# Fitting a minibinder to a PTS EIIA type-4 domain

The site on this PTS EIIA type-4 domain-containing protein from Eubacteriales mixes oily methionines and isoleucines with acidic side chains and exposed backbone. A binder has to cover the greasy surface without stranding the polar groups beside it.

Target sequence: MVKVILVSHGRFAAAIKDSCEMVIGKQEYIRAVCLDEQQGIESFKEEFAAALAELEKEDTVLCICDIFFGSPFNGAVEILEGSKGAFSYKIMTGLNLPMLIELCMGVMSGSTDLEEIANAASHAGSEGITVYQKEQEETEKEDEEEIL

Starting binder, 94 residues: SEEEEAESENLEEILKMFYNFVLMIEADALEYKSEKVVKKFMEGKKKIDEIVEKVKEAIEKKDFEEARRLLRELKDEIWKVIYFLQKHPLVRRR

Co-folded model of the target and the binder:
Amino acid sequence: MVKVILVSHGRFAAAIKDSCEMVIGKQEYIRAVCLDEQQGIESFKEEFAAALAELEKEDTVLCICDIFFGSPFNGAVEILEGSKGAFSYKIMTGLNLPMLIELCMGVMSGSTDLEEIANAASHAGSEGITVYQKEQEETEKEDEEEIL
Amino acid sequence: SEEEEAESENLEEILKMFYNFVLMIEADALEYKSEKVVKKFMEGKKKIDEIVEKVKEAIEKKDFEEARRLLRELKDEIWKVIYFLQKHPLVRRR
């Protein structure tokens, strides 16, 4: 079964999980692990390891980090690499809400290939970032061909 | 069987979650997009509704692998309409 672990500086992972569940409903396979500045990296690592310890042998893990570097990312990489193949896993970065929504819909619909899930989520995350422009009607012809 | 009924209920709930998302998108489009954009959105929605009916049929037949395949197709169609809508400005008609 695909399990999802969101990691972040501060409460972002927990908050974005809440936001995603507001849009598409409860996602019980998602765990959020947040780096609290007061408790520090060792508490974060303990919590991340505890989330992995809950998994069954045949589970696969998709770990999604807020940003490509920093203690949450580095700690997650260290622990997952240290599992020495106990789990199939992928690590993504740049977590945002369109990415998480697409990921959840893929998992709910029965997708199990981590590479395919990660690629689709990455695409949705990238495509969901726009700069709002009042004049987009002028590009409408190209967009009409995409809606089919 | 009880396992088949549990899986049917699970897939029906997933379909409901997907469709509730579609309804939120539709409500937003009807409120804030131009009449031309809404008409184009409704063409995509018609395809979405056709797939929704196929998912229901697959669940009724206990063809759960086909139901999940159709849910993935539904997901793709939902994102097509999202990507279309996000490229068009808001227009307040009320």

All structures and binding effects here come from prediction, not measurement. Each step modifies the running best, initially the starting binder. Substitutions are always in the binder.

## The helical face and the loop after helix 3

Step 1 changes leucine 74 to methionine in helix 3, and the model expects binding to hold. Neither side chain keeps contact with the target, so the interface has little to respond to. Leu74 stays.

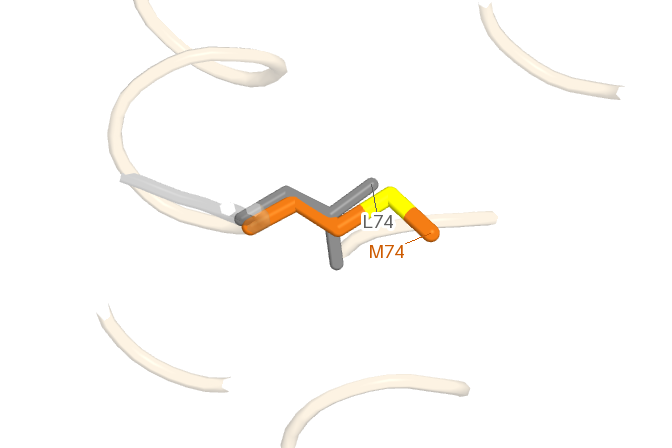
Leucine 74 to methionine, with the old side chain gray and the new orange; target residues, blue in the close-ups, are too distant to appear here. In every panel, a dashed line is a polar contact in that particular model; some don't hold up in repeat predictions, and the text doesn't count them.

Step 2 combines phenylalanine 21 to valine (helix 1), lysine 40 to tyrosine (helix 2) and arginine 72 to glutamine (helix 3). The variant is predicted to bind much like the running best. Val21 gives up the ring's packing on target Val23, Ile101 and Met105, and Tyr40 loses target Ile147. Gln72 still touches target Ser109 but drops the hydrogen bond to its backbone. Binder Trp79 gains contact with Met105, which may compensate. Nothing is kept.

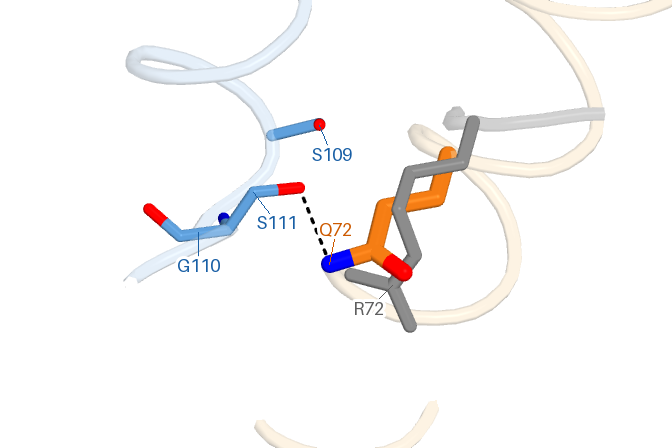
Arginine 72 to glutamine beside target Ser109, Gly110 and Ser111.

Step 3 makes lysine 36 to arginine (helix 2), isoleucine 78 to glutamine (helix 3) and proline 89 to phenylalanine (the following loop). Predicted affinity is severely compromised, and the set is dropped. Ile78 had rested on target Met105 and Pro89 on target Tyr132, while Lys36 had no steady partner. A polar amide may suit methionine poorly, but with no reliable complex to inspect, the cause stays open.

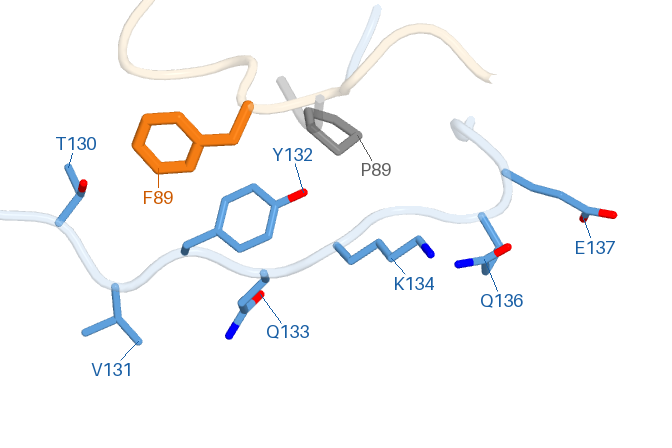
Proline 89 to phenylalanine near target Thr130, Tyr132 and Lys134.

Step 4 introduces phenylalanine 18 to leucine (helix 1), arginine 72 to tyrosine and leucine 90 to tyrosine (loop). Their computed effect is to weaken binding greatly, so they are discarded. The original residues engage target Met105 and Met108, Ser109, and Tyr132, respectively. The variant cannot be placed with confidence, and no single substitution can be blamed.

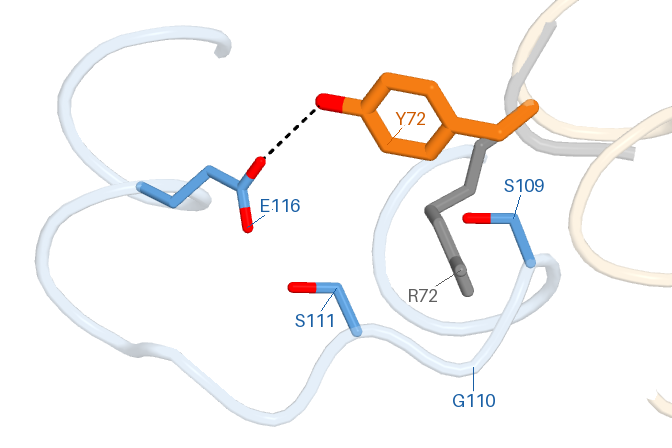
Arginine 72 to tyrosine near target Ser109, Ser111 and Glu116.

Step 5 brings phenylalanine 21 to valine, glutamine 86 to aspartate (helix 3) and proline 89 to valine. With these in place, predicted binding is far weaker than for the running best, which stands. No dependable binding geometry emerges. Val21 was tolerated in step 2, so suspicion leans toward the others. Gln86 hydrogen-bonds to the backbone of target Glu127, where an acid could be repelled, and replacing proline may loosen the loop.

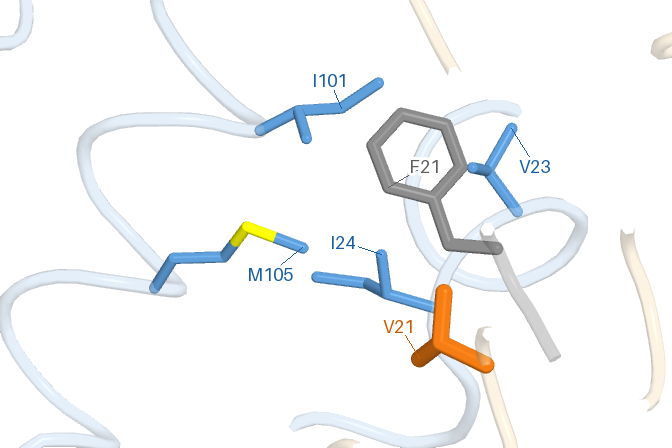
Phenylalanine 21 to valine facing target Val23, Ile24, Ile101 and Met105.

Step 6 tests glutamine 86 to histidine alone, and the modelled interface becomes neither stronger nor weaker. Histidine trades the hydrogen bond to target Glu127's backbone for one to target Thr130, against which both residues pack. This looks like an even exchange, and Gln86 remains.

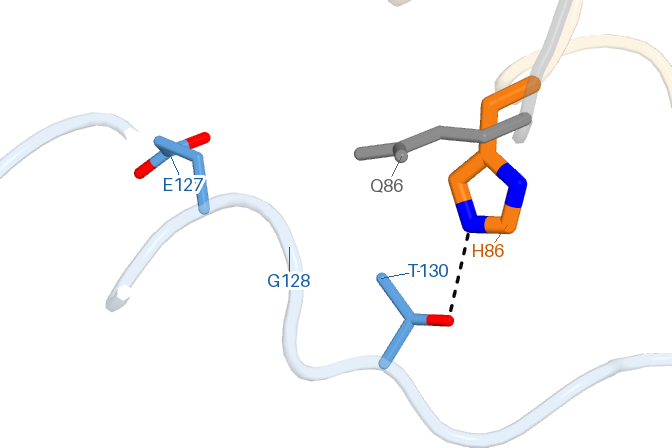
Glutamine 86 to histidine beside target Glu127, Gly128 and Thr130.

## The rim: the Gly25 loop and the acidic tail

Step 7 joins methionine 17 to lysine (helix 1), arginine 72 to tyrosine and histidine 88 to serine (loop). The model expects binding to fall sharply, and the set is dropped. Met17 had only grazed the target around Gly25, and His88 had no lasting contact. The new complex is too uncertain to read, but Tyr72, shared with step 4, is a plausible suspect beside target Ser109.

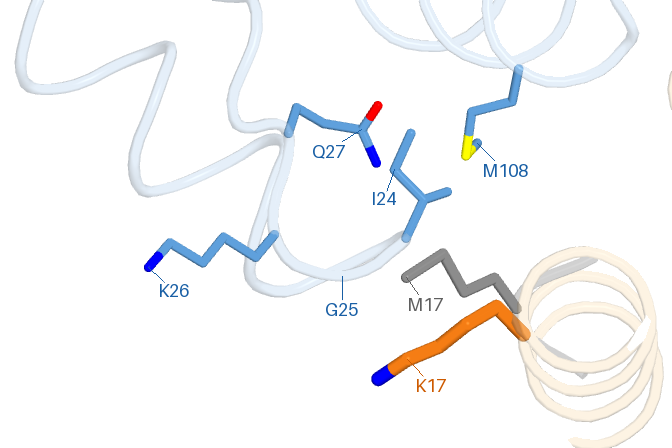
Methionine 17 to lysine, overlaid on the earlier design's pose, near target Ile24, Gly25, Lys26 and Met108.

Step 8 changes glutamate 43 to lysine in helix 2, giving a binder predicted to hold on about as tightly as the running best. Neither residue steadily reaches the target, so the reversed charge finds no partner. It is not kept.

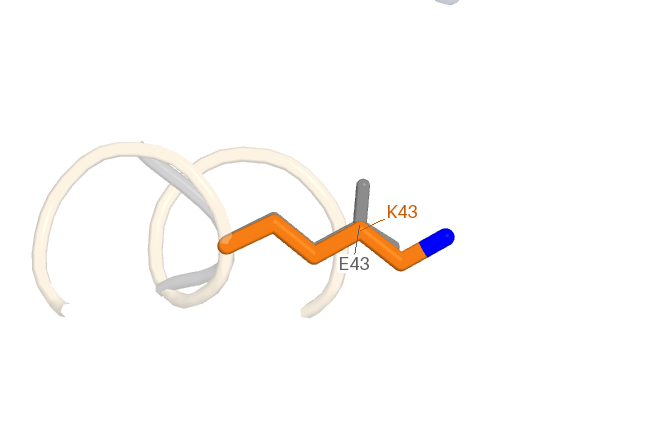
Glutamate 43 to lysine, with no target residue near enough to draw.

Step 9 makes serine 34 to alanine (loop), plus phenylalanine 84 to threonine and lysine 87 to arginine (helix 3). Predicted affinity is compromised, and all are discarded. Position 34 stays out of contact. Arg87 gains a salt bridge to target Glu127, but Thr84 loses the ring's packing on target Ile147, and the binder shifts. The lost nonpolar cover may outweigh the new charge pair.

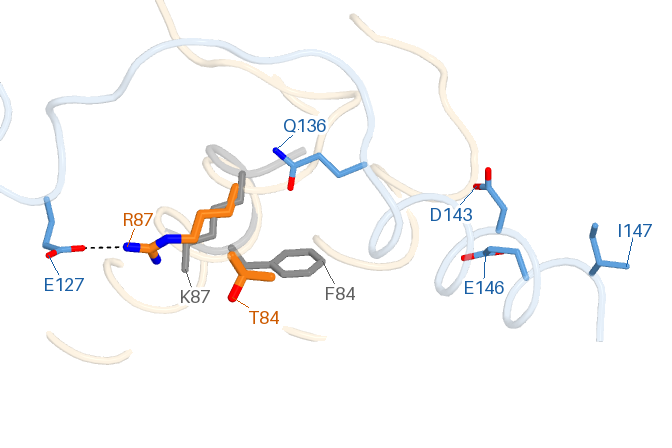
Lysine 87 to arginine and phenylalanine 84 to threonine near target Glu127, Glu146 and Ile147.

Step 10 changes methionine 17 to isoleucine, which is computed to leave binding as it is. Isoleucine turns glancing contacts into packing on target Ile24 and Met108. However, binder Trp79 loses its hydrogen bond to target Glu102, and binder Asp76 sits close to that same acid, perhaps cancelling the gain. Met17 stays.

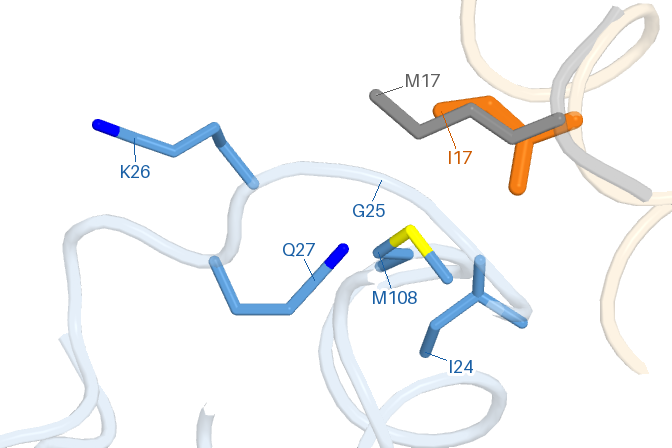
Methionine 17 to isoleucine beside target Ile24, Gly25 and Met108.

Step 11 combines methionine 24 to lysine (helix 1), valine 81 to leucine (helix 3) and lysine 87 to arginine. With these, predicted binding is about the same, and none is retained. Lys24 replaces packing on target Val23 with hydrogen bonds to the backbone of Met22 and Val23. Position 81 stays off the target, and Arg87 pairs with target Glu146. Such polar contacts may barely repay the cost of shedding water.

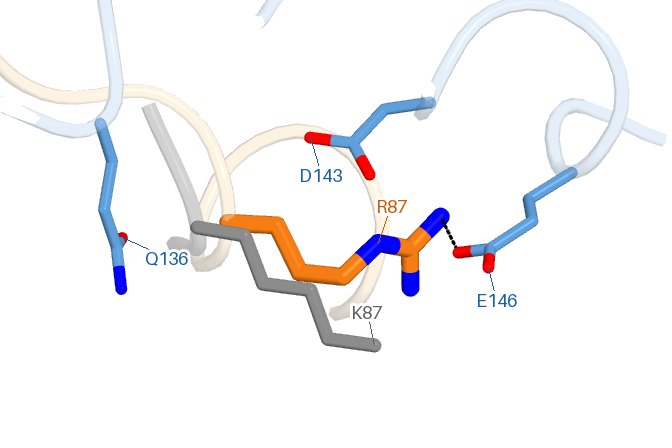
Lysine 87 to arginine near target Gln136, Asp143 and Glu146.

Step 12 brings together methionine 17 to lysine, lysine 80 to phenylalanine (helix 3) and glutamine 86 to histidine. The modelled interface becomes stronger, and this variant is the new running best. Lys17 lays its long chain along target Ile24 and Gly25 and hydrogen-bonds to the backbone of Lys26. Phe80 packs on target Leu148, which lysine only brushed, and His86 again bonds to target Thr130. Since His86 alone was neutral, the others probably contribute, though neither is isolated.

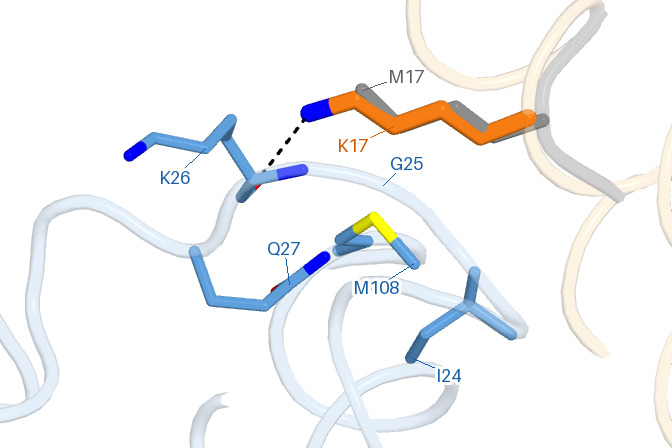
Methionine 17 to lysine against target Ile24, Gly25, Lys26 and Gln27.

## Around Met108 and Thr130

Step 13 changes isoleucine 14 to asparagine in helix 1. The model expects binding to rise, and Asn14 is carried forward. Isoleucine simply packed on target Met108. Asparagine keeps that contact and adds a hydrogen bond to its backbone, while binder Arg68 gives up its own. A short amide seems well suited to a spot where nonpolar surface meets exposed backbone.

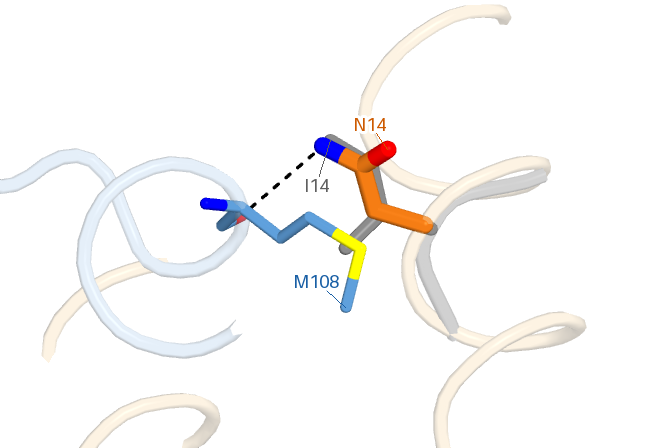
Isoleucine 14 to asparagine beside target Met108.

Step 14 makes phenylalanine 18 to tryptophan, leucine 71 to serine (helix 3) and phenylalanine 80 to asparagine. The variant is predicted to bind far more loosely and is set aside. Trp18 keeps target Met105 and Met108 and adds Ser109, which Ser71 still touches. Asn80 only skims the tail, where Phe80 lay against target Glu146 and Ile147. Crowding at 18 or lost hydrophobic bulk at 71 and 80 could be responsible.

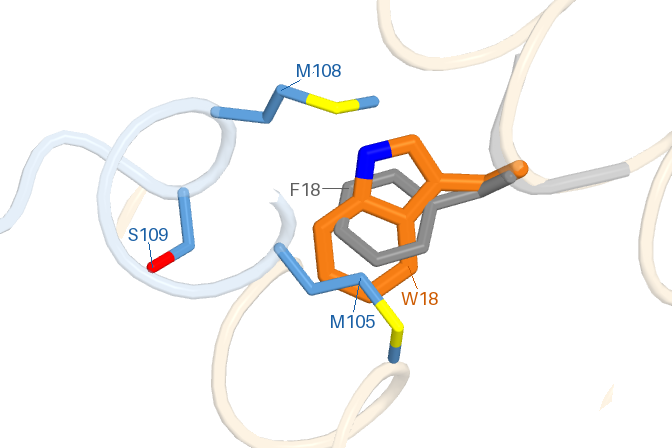
Phenylalanine 18 to tryptophan against target Met105, Met108 and Ser109.

Step 15 combines asparagine 14 to tyrosine, glutamate 43 to glutamine and histidine 86 to asparagine. Predicted affinity drops steeply, so the running best stands. Tyr14 touches target Met108 without the backbone hydrogen bond, and Asn86 scarcely reaches target Thr130. Position 43 grazes target Ile147 either way. The lost hydrogen bonds offer a likely explanation.

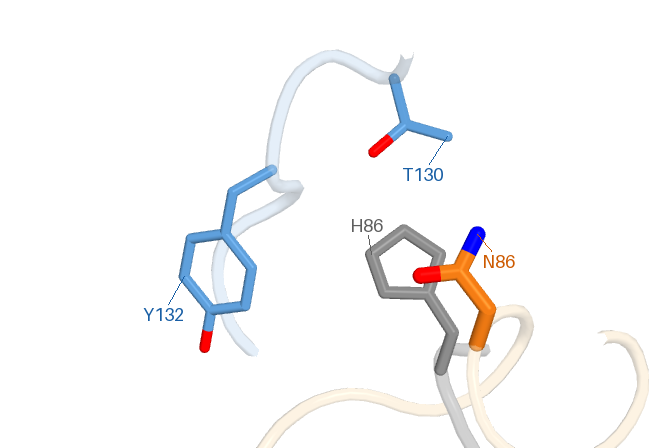
Histidine 86 to asparagine near target Thr130 and Tyr132.

Step 16 changes histidine 86 to serine, which weakens computed binding. Serine loses both the packing and the hydrogen bond with target Thr130. It is apparently too short for a gap that glutamine and histidine span, and His86 stays.

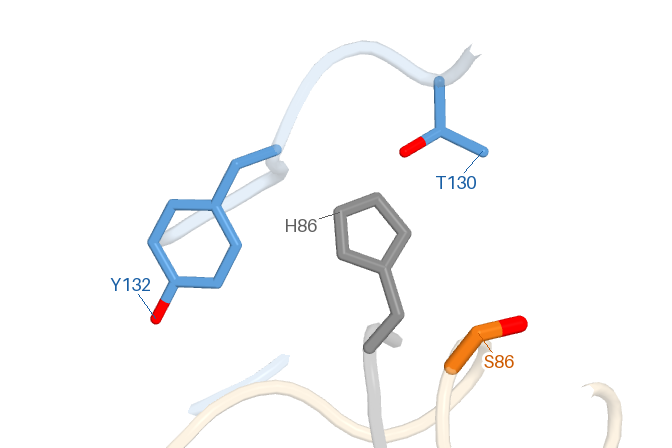
Histidine 86 to serine near target Thr130 and Tyr132.

## The assembled interface

The best design comes from step 13 and carries Asn14, Lys17, Phe80 and His86. It is predicted to bind far better than the start, with a confidently modelled interface.

Final binder: SEEEEAESENLEENLKKFYNFVLMIEADALEYKSEKVVKKFMEGKKKIDEIVEKVKEAIEKKDFEEARRLLRELKDEIWFVIYFLHKHPLVRRR

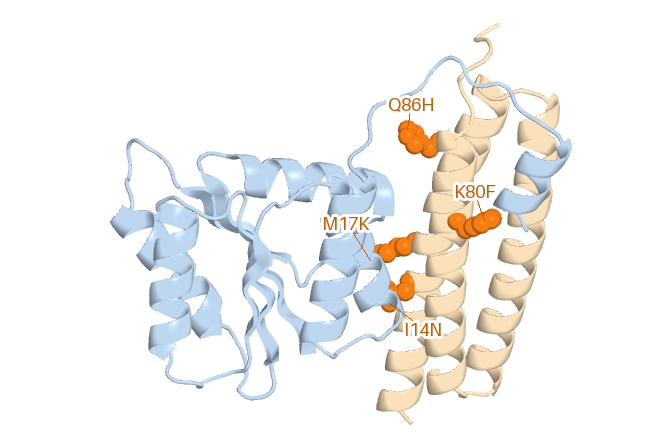
The final complex, with the target pale blue, the binder pale orange and side chains that differ from the start as orange spheres.

## What this target wants

The predictions favor a nonpolar center, with binder Phe18, Phe21 and Trp79 covering the patch around target Ile101, Met105 and Met108, although valine at 21 was tolerated in one combination. Binder Lys75 and Trp79 supply polar partners for target Glu102, and aromatic rings at 80 and 84 cover the tail around target Ile147.

At the edges, the model favors hydrogen-bonding side chains of the right length: asparagine at 14 for the Met108 backbone, lysine at 17 for the Lys26 backbone, arginine or glutamine at 72 beside Ser109, and histidine or glutamine at 86 near Thr130.

The predictions argue against short residues at 86. More tentatively, since these came in groups, they disfavor tyrosine at 14 or 72, small polar residues at 80 or 84, and replacing Pro89. Extra salt bridges from position 87 and substitutions confined to positions out of the target's reach bring no predicted gain.